# Mutations in a minibinder against TcsR

The target was the RNA polymerase sigma factor TcsR from Paraclostridium sordellii.

Target sequence: MSNLYESIRKYKCGYIEEILNILDMFDPLLNKFQRNSCYEDMKSELSLFMFNLIDNFPLEKDCFKEDKFIINYIYKALKNKFIQVNKLHQKIKSCESNIDIVALNNCDYSNLLSFVIFEDIIKDLTQNEKNIIRKIYLDRLRESEISRELNISRQAVNKTHLRALEKLKKLIN

Starting binder sequence: MFRRFDDEEDEEIYREIERLLDALGASNNPRIRRRFRRLLRNSSRRQIEILLRILRDILKISRR

The predicted pose of the binder on its target:
């Protein structure tokens, strides 16, 4: 029963804290956009854009009863905004327009589909374990990069990673 | 011709996942095998590759 459609509906009905849960679901994608940008505030800009997108989300459309269509809609909107913002800041900084849009496209649909399948697989992990697993397998971050992002030791990242894998192993058996 | 090539690549990926499940001790649980077959039928090539990475890492921690 828990799904992205219900989270957006709850937010629009006054459960304001639901926006944090929705943003957390897209945090791996926002981090990827930040890494592919030379603009230091890209993640903040996209987060604000996403807040406004959710606030105005057209839930009345029947296709949005399935989470995969919601995820795709949000993803495409974020990608278009990323391109717009990145272009603007490349012009301001006299940067080369050499951002690899093709590399972003090659990964984006996989991330959307992987998000749906992956969240079902990891649903019983703790929040910290889910966060680490998403960063390693969806975002393809190294443990050292995760350690820097979360401001925790590499040992803590590795320990959480191994605990998550042990839990997933028990589900397979 | 091209359809057959794609089918053979998909079959190789399925065999790799079967080998990983066998190595993890799931070979005697037909419910788990049916669940993975259903998941693979509904997943893209990219999703299957992510699943393979997870299974390989689980196997690594099991073997040392």
């Amino acid at each position: 029963m828990s799904n992205l459609y219900e989270s957006i509906r709850k937010y629009k009905c006054g459960y304001i804290e639901e926006i944090l849960n929705i943003l957390d679901m897209f945090d791996p994608l926002l981090n990827k956009f930040q890494r592919n940008s030379c603009y230091e505030d890209m993640k903040s800009e996209l987060s604000l854009f996403m807040f406004n997108l959710i606030d105005n989300f057209p839930l009345e459309k029947d296709c949005f009863k399935e989470d995969k269509f919601i995820i795709n809609y949000i993803y495409k909107a974020l990608k278009n905004k990323f391109i717009q913002v990145n272009k603007l800041h490349q012009k301001i900084k006299s940067c080369e327009s050499n951002i690899d849009i093709v590399a972003l496209n090659n990964c984006d649909y996989s991330n959307l589909l992987s998000f749906v399948i992956f969240e079902d697989i990891i649903k019983d992990l703790t929040q910290n374990e889910k966060n680490i697993i998403r960063k390693i397998y969806l975002d393809r971050l190294r443990e050292s990069e995760i350690s820097r992002e979360l401001n925790i030791s590499r040992q803590a990242v590795n320990k959480t990673h191994l605990r998550a894998l042990e839990k997933l192993k028990k589900l397979i058996n | 011709m091209f359809r057959r090539f794609d089918d053979e690549e998909d079959e190789e990926i399925y065999r790799e996942i079967e080998r990983l499940l066998d190595a993890l001790g799931a070979s005697n649980n037909p419910r788990i095998r049916r669940r993975f077959r259903r998941l693979l039928r509904n997943s893209s090539r990219r999703q299957i590759e992510i699943l393979l990475r997870i299974l390989r890492d689980i196997l690594k921690i099991s073997r040392r």

Every structure and every effect on binding reported here was computed, not measured.

## N42E, I58V and S62A

Where N42E, I58V and S62A were made, the starting binder's predicted affinity slipped. On its third helix, I58 had packed against target L165, L168 and K169, and S62 had hydrogen-bonded to that lysine; N42 had no stable partner. Valine shortened one side chain and alanine removed the other's hydroxyl, but the variant could not be placed reliably, leaving the cause open. The starting design was kept.

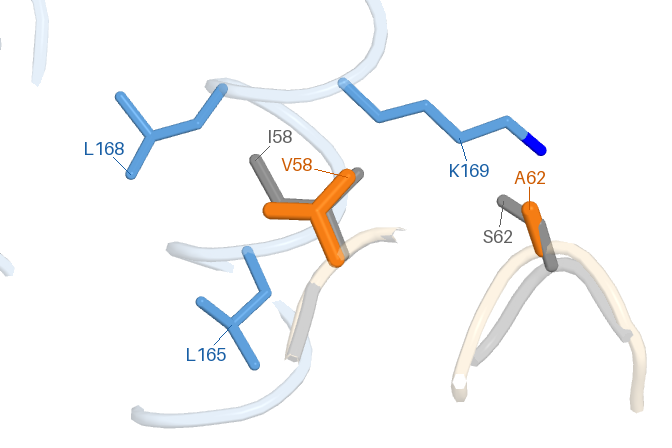
I58V and S62A beside target L165, L168 and K169 (blue), with old side chains (gray) overlaid on the new (orange). Throughout, dashed lines are the polar contacts of just the one model drawn; the text counts only contacts that most of the models share.

## A26T, L51F, I58M and S62E

Introducing A26T, L51F, I58M and S62E gave a slight decline in predicted binding. Binder A26 and L51 had only grazed the target. In principle, methionine could have preserved the hydrophobic packing of I58, and glutamate could have paired with target K169, but no dependable pose emerged to support either idea.

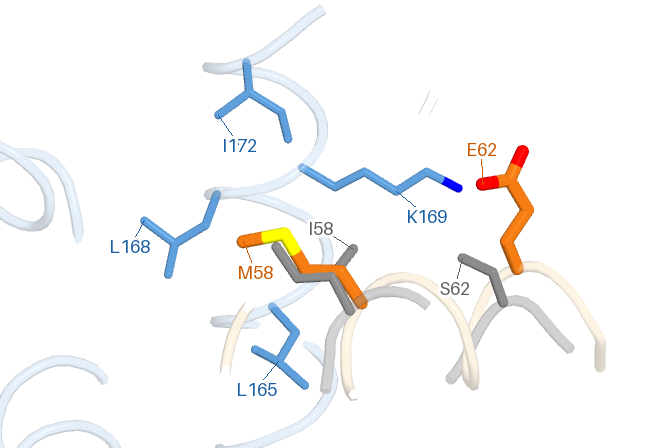
I58M and S62E near target L165, L168, K169 and I172.

## I32M, S43Y and D57I

The I32M, S43Y and D57I variant, modelled with the target, seemed a weaker binder than the start. Binder I32 had rested on target I172 and N173, while binder D57 had hydrogen-bonded to target Y137. An isoleucine side chain cannot make that bond, a plausible cost, although the new binding arrangement was uncertain.

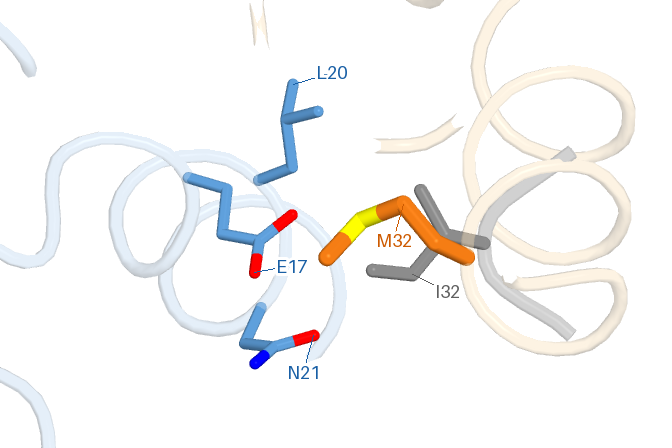
I32M with target E17, L20 and N21, the old binder overlaid on the new pose.

## G25S, I32M, R53D and I61Q

With G25S, I32M, R53D and I61Q, predicted affinity probably slipped. Binder R53 had hydrogen-bonded to the backbone of target I136 and Y137, and binder I61 had lain against target L165 and E166. Aspartate might have suited the nearby target R140, but it lacked arginine's reach and hydrogen-bond donors. The modelled complex was too uncertain to settle that trade.

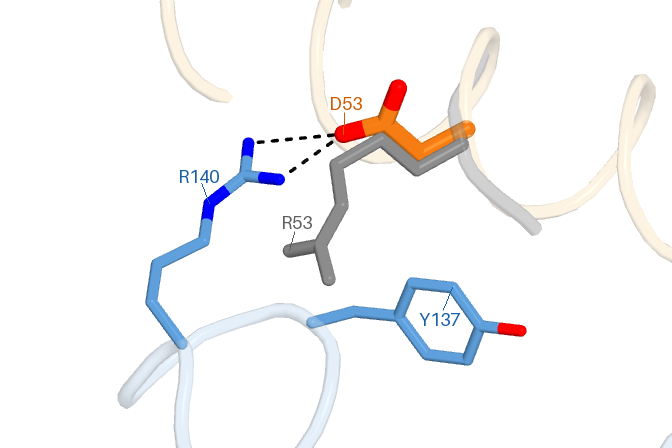
R53D near target Y137 and R140, with the old binder superimposed.

## I32A, Q47E and I58V

Introducing I32A, Q47E and I58V brought a slight improvement in predicted binding, and this became the best design so far. Each position lost a partner: A32 kept target I172 but left N173, E47 kept target S114 but left I117, and V58 kept target L165 and K169 but left L168.

The binder also shifted, bringing its L24 onto target I172 and its N29 onto target N173. Smaller side chains may have allowed this resettling. I58V had also appeared in a variant that lost ground, a reminder that a group's result need not describe each member.

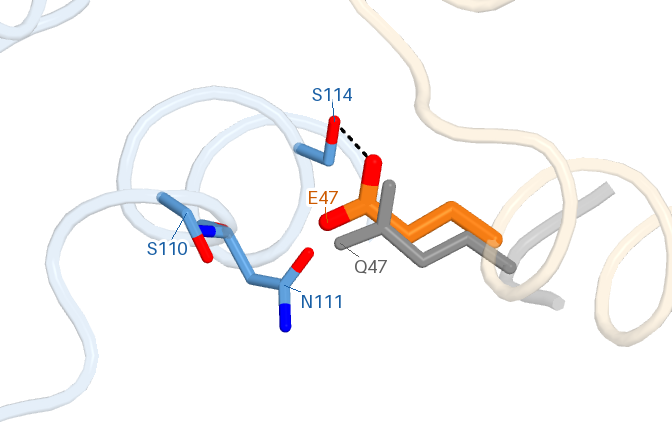
Q47E beside target S110, N111 and S114, with the old binder overlaid.

## R35M, L39I and E49L

Modelled in complex, the R35M, L39I and E49L variant seemed a far stronger binder, and all three mutations were carried forward. On the second helix, R35 had formed a salt bridge with target D120 but sat near the like-charged target K123. M35 instead packed against target D120 and L171. I39 retained target I121, L49 had no stable partner, and binder S62 lost its hydrogen bond as the pose moved.

Exchanging charge repulsion for nonpolar packing may have outweighed the lost salt bridge, although R35M was not tested alone.

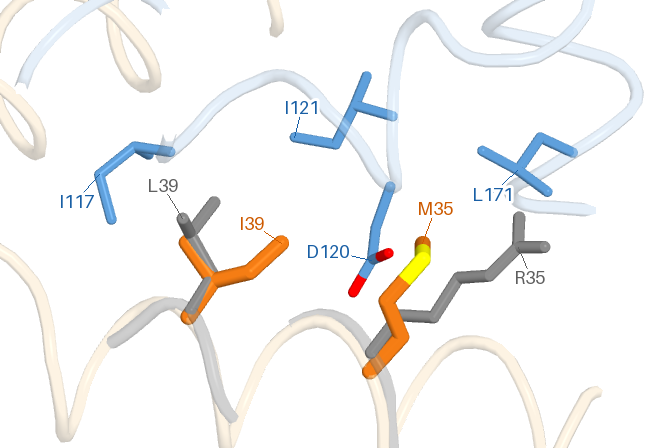
R35M and L39I among target I117, D120, I121 and L171, with the old binder overlaid.

## R4D, S44N, R46E and K60R

Where R4D, S44N, R46E and K60R were made, predicted affinity climbed slightly, making this the best design so far. Of the old residues, only R46 had engaged the target consistently, through a hydrogen bond to target S110. None of the replacements held a contact in the shifted pose, so the contacts did not explain the gain.

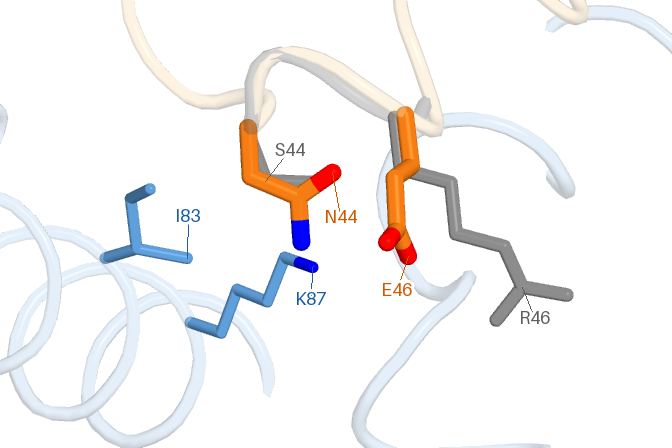
R46E and S44N with target I83 and K87, the old binder superimposed.

## S27A, S43A and L51V

Introducing S27A, S43A and L51V produced essentially no shift in predicted binding, and they were not kept. V51 brushed target I121 as leucine had, and A43 just reached target I117. Elsewhere, binder E46 gained a hydrogen bond to target S110, while binder F36 left target I121. These peripheral mutations appeared to be tolerated, perhaps because gains and losses balanced.

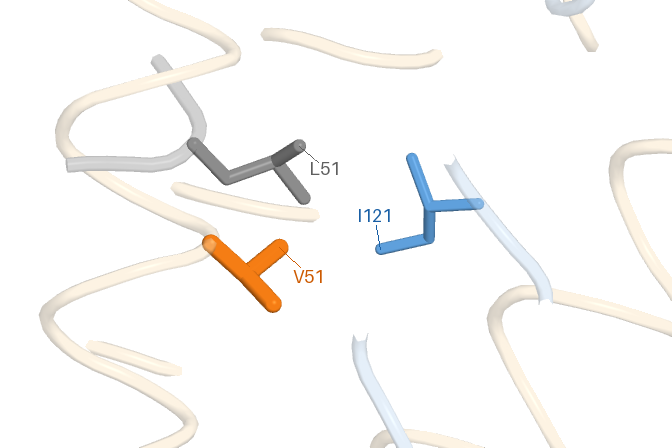
L51V next to target I121.

## F2S, A32I, M35R and I61V

The modelled F2S, A32I, M35R and I61V variant seemed a far weaker binder. I32 and V61 kept their predecessors' partners, and R35 recovered the salt bridge to target D120 but gave up packing on target L171. Binder L21 left target I172, and binder N29 lost its hydrogen bonds to the backbone of target L171 and I172. Restoring bulk at 32 and charge at 35 may have unseated this region.

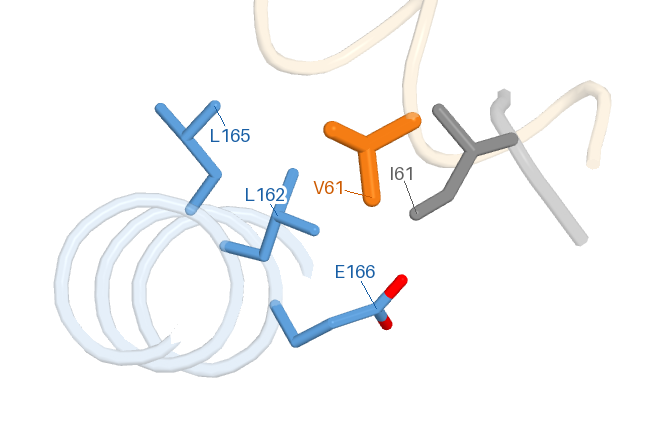
I61V beside target L162, L165 and E166.

## N42R, I50T and I54L

With N42R, I50T and I54L, predicted affinity fell steeply. On the third helix, I50 and I54 had both pressed against target Y137, with I54 also reaching target F118. Threonine added polarity and leucine moved a branch point, either of which might have spoiled the fit against these aromatic rings. No trustworthy pose was available to distinguish them.

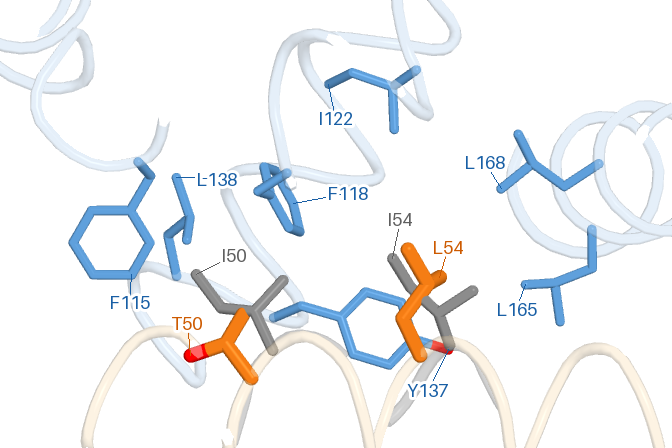
I54L and I50T near target F118, Y137, L138 and their neighbours, with the old binder overlaid.

## F2Y, A26W, R41Q and I54L

Introducing F2Y, A26W, R41Q and I54L led to a large decline in predicted binding. In a binder loop, W26 settled on target I172, while binder L21 and L24 lost that same partner. L54 stayed on target Y137 but traded target F118 for L168. The bulky tryptophan may have displaced useful packing, though the altered shape at 54 was also a candidate.

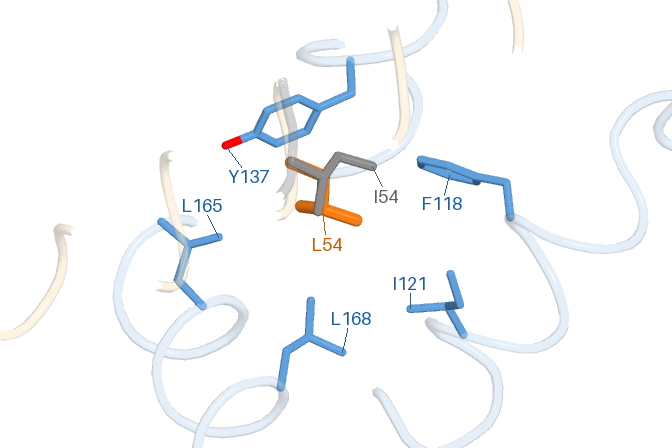
I54L among target F118, I121, Y137, L165 and L168, with the old binder superimposed.

## F5Q, L51M and I54E

The F5Q, L51M and I54E variant seemed a far weaker binder in the model. Glutamine removed the binder ring that had rested on target N72, and glutamate put a charge where I54 had met target F118 and Y137. Burying an unpaired carboxylate is generally costly, but this remained an inference because the variant's placement was unresolved.

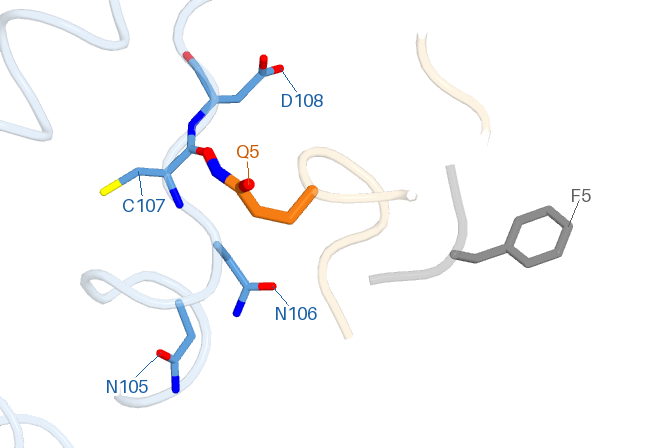
F5Q with target N105, N106, C107 and D108, the old binder overlaid.

## A32V, M35R, I39L and E47Q

Where A32V, M35R, I39L and E47Q were made, computed affinity dropped sharply. V32 and L39 preserved the existing contacts, and Q47 gained a hydrogen bond to the backbone of target L113. R35, however, lost methionine's packing and lay near target K123, this time without a salt bridge. Binder N29 again lost its bonds to the target backbone. Since a larger residue at 32 again accompanied M35R, their effects could not be separated.

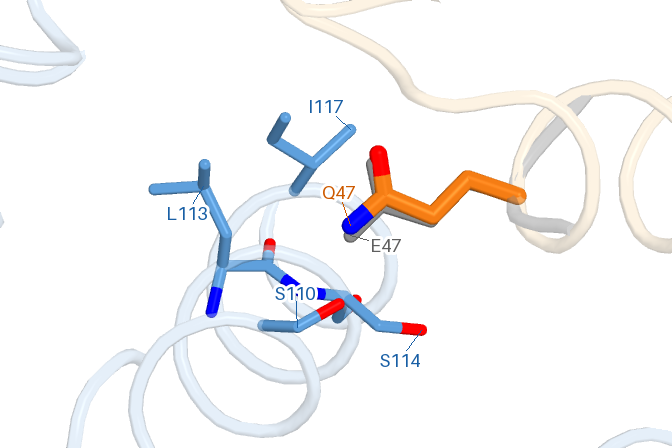
E47Q beside target S110, L113, S114 and I117, with the old binder overlaid.

## D7L, N42T and I50V

Introducing D7L, N42T and I50V left predicted binding about the same, so the best design so far stood. In a shifted pose, L7 reached target K61 and C63, T42 hydrogen-bonded to target K79, and V50 touched target L113 and F118 as well as Y137. A smaller hydrophobic residue seemed acceptable at 50, but the new contacts brought no net benefit.

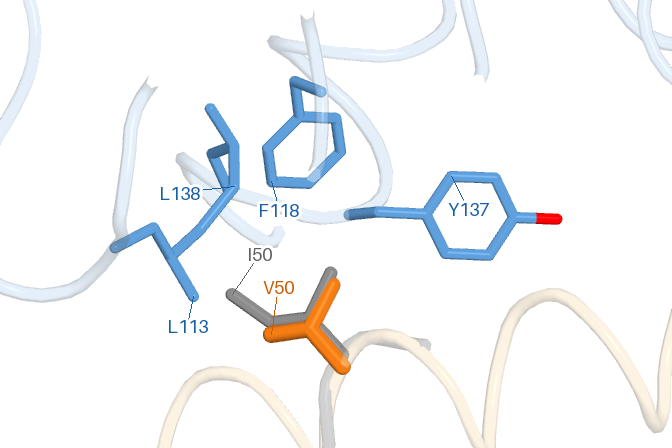
I50V among target L113, F118, Y137 and L138.

## F2M, R38K and R53W

Modelled with the target, the F2M, R38K and R53W variant seemed a slightly weaker binder. R38 had formed a salt bridge with target D120; K38 paired with target D100 instead, and binder M35 and F36 lost packing. W53 lay against target I136, Y137 and R140 without arginine's hydrogen bond to the backbone. Relieving the repulsion from target R140 apparently did not offset the other changes.

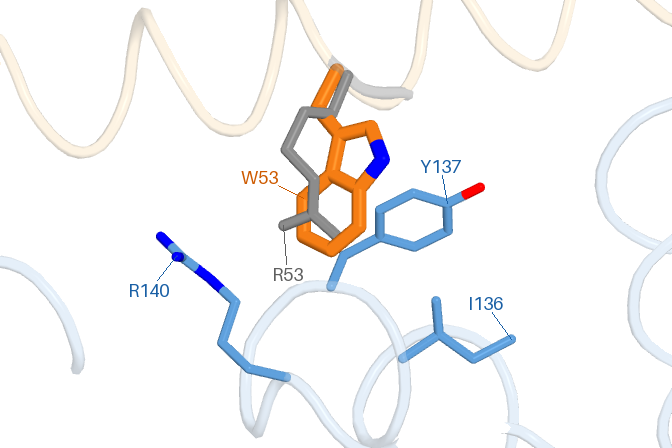
R53W beside target I136, Y137 and R140.

## F2Y, R38D, R53L and I54W

With F2Y, R38D, R53L and I54W, predicted affinity slipped. Charge reversal at 38 removed the salt bridge to target D120, and L53 could not hydrogen-bond to target Y137. W54 spread across target I121, I122, I133, Y137 and L168 but left F118. Its broader hydrophobic contact may have been too little compensation for the lost polar interactions, or may itself have disturbed the fit.

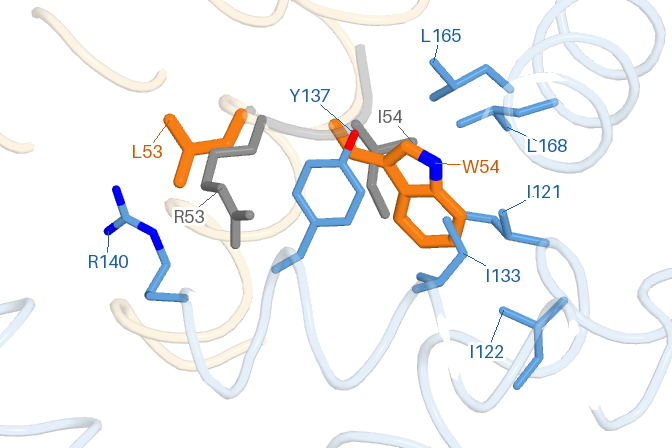
I54W and R53L near target I121, I133, Y137, R140 and their neighbours, with the old binder superimposed.

## F2S, E47Q, I54L and I61V

Introducing F2S, E47Q, I54L and I61V gave a decline in predicted binding. Locally, contacts grew: Q47 hydrogen-bonded to the backbone of target S110, L54 added target L168 while keeping F118 and Y137, and V61 added target K169. The cost may have arisen farther away, where binder M35 left target D120 and L171, and binder L21 left target I172.

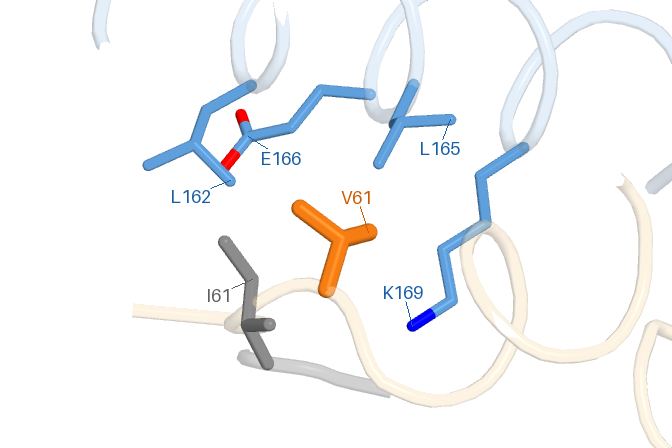
I61V beside target L162, L165, E166 and K169.

## The final design

The best design overall came from the R4D, S44N, R46E and K60R variant, which also carried I32A, Q47E, I58V, R35M, L39I and E49L. It was predicted to bind far better than the start, with moderate confidence in the modelled interface.

Final binder sequence: MFRDFDDEEDEEIYREIERLLDALGASNNPRARRMFRRILRNSNREEILILLRILRDVLRISRR

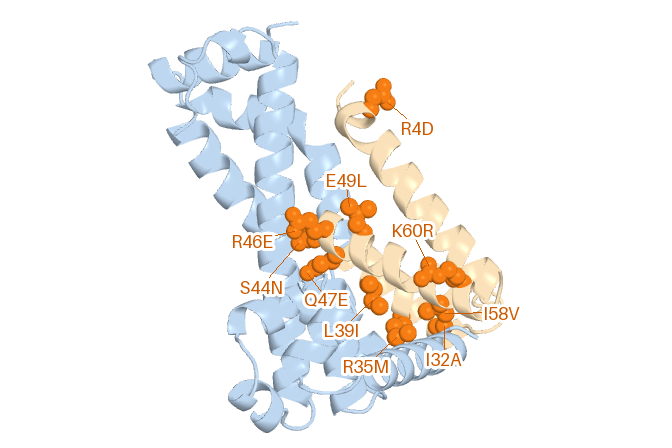
The final complex, with the target pale blue, the binder pale orange and side chains that differ from the start as orange spheres.

## What TcsR wanted from a binder

The predictions favored hydrophobic packing on two neighbouring target surfaces, supported by polar contacts. Because mutations always came in groups, the preferences at individual positions were inferred.

Around target I117, I121, L171 and I172, the favored binder had a small alanine at 32, an uncharged, flexible methionine at 35, and hydrophobic L21, L24, F36 and I39. Binder N29 hydrogen-bonded to the target backbone, and binder R38 paired with target D120.

Along target F118, Y137 and L165, the predictions favored isoleucine at binder position 54, isoleucine or valine at 50, and aliphatic V58 and I61. Binder R53 and D57 supplied hydrogen bonds to target Y137.

The predictions argued against combining arginine at 35 with a larger residue at 32, and against replacing binder R38, R53 or D57. Every variant that replaced I54 also fared worse, even with leucine. Extra contacts alone were a poor guide, since several variants gained them while loosening the modelled hold on target L171 and I172.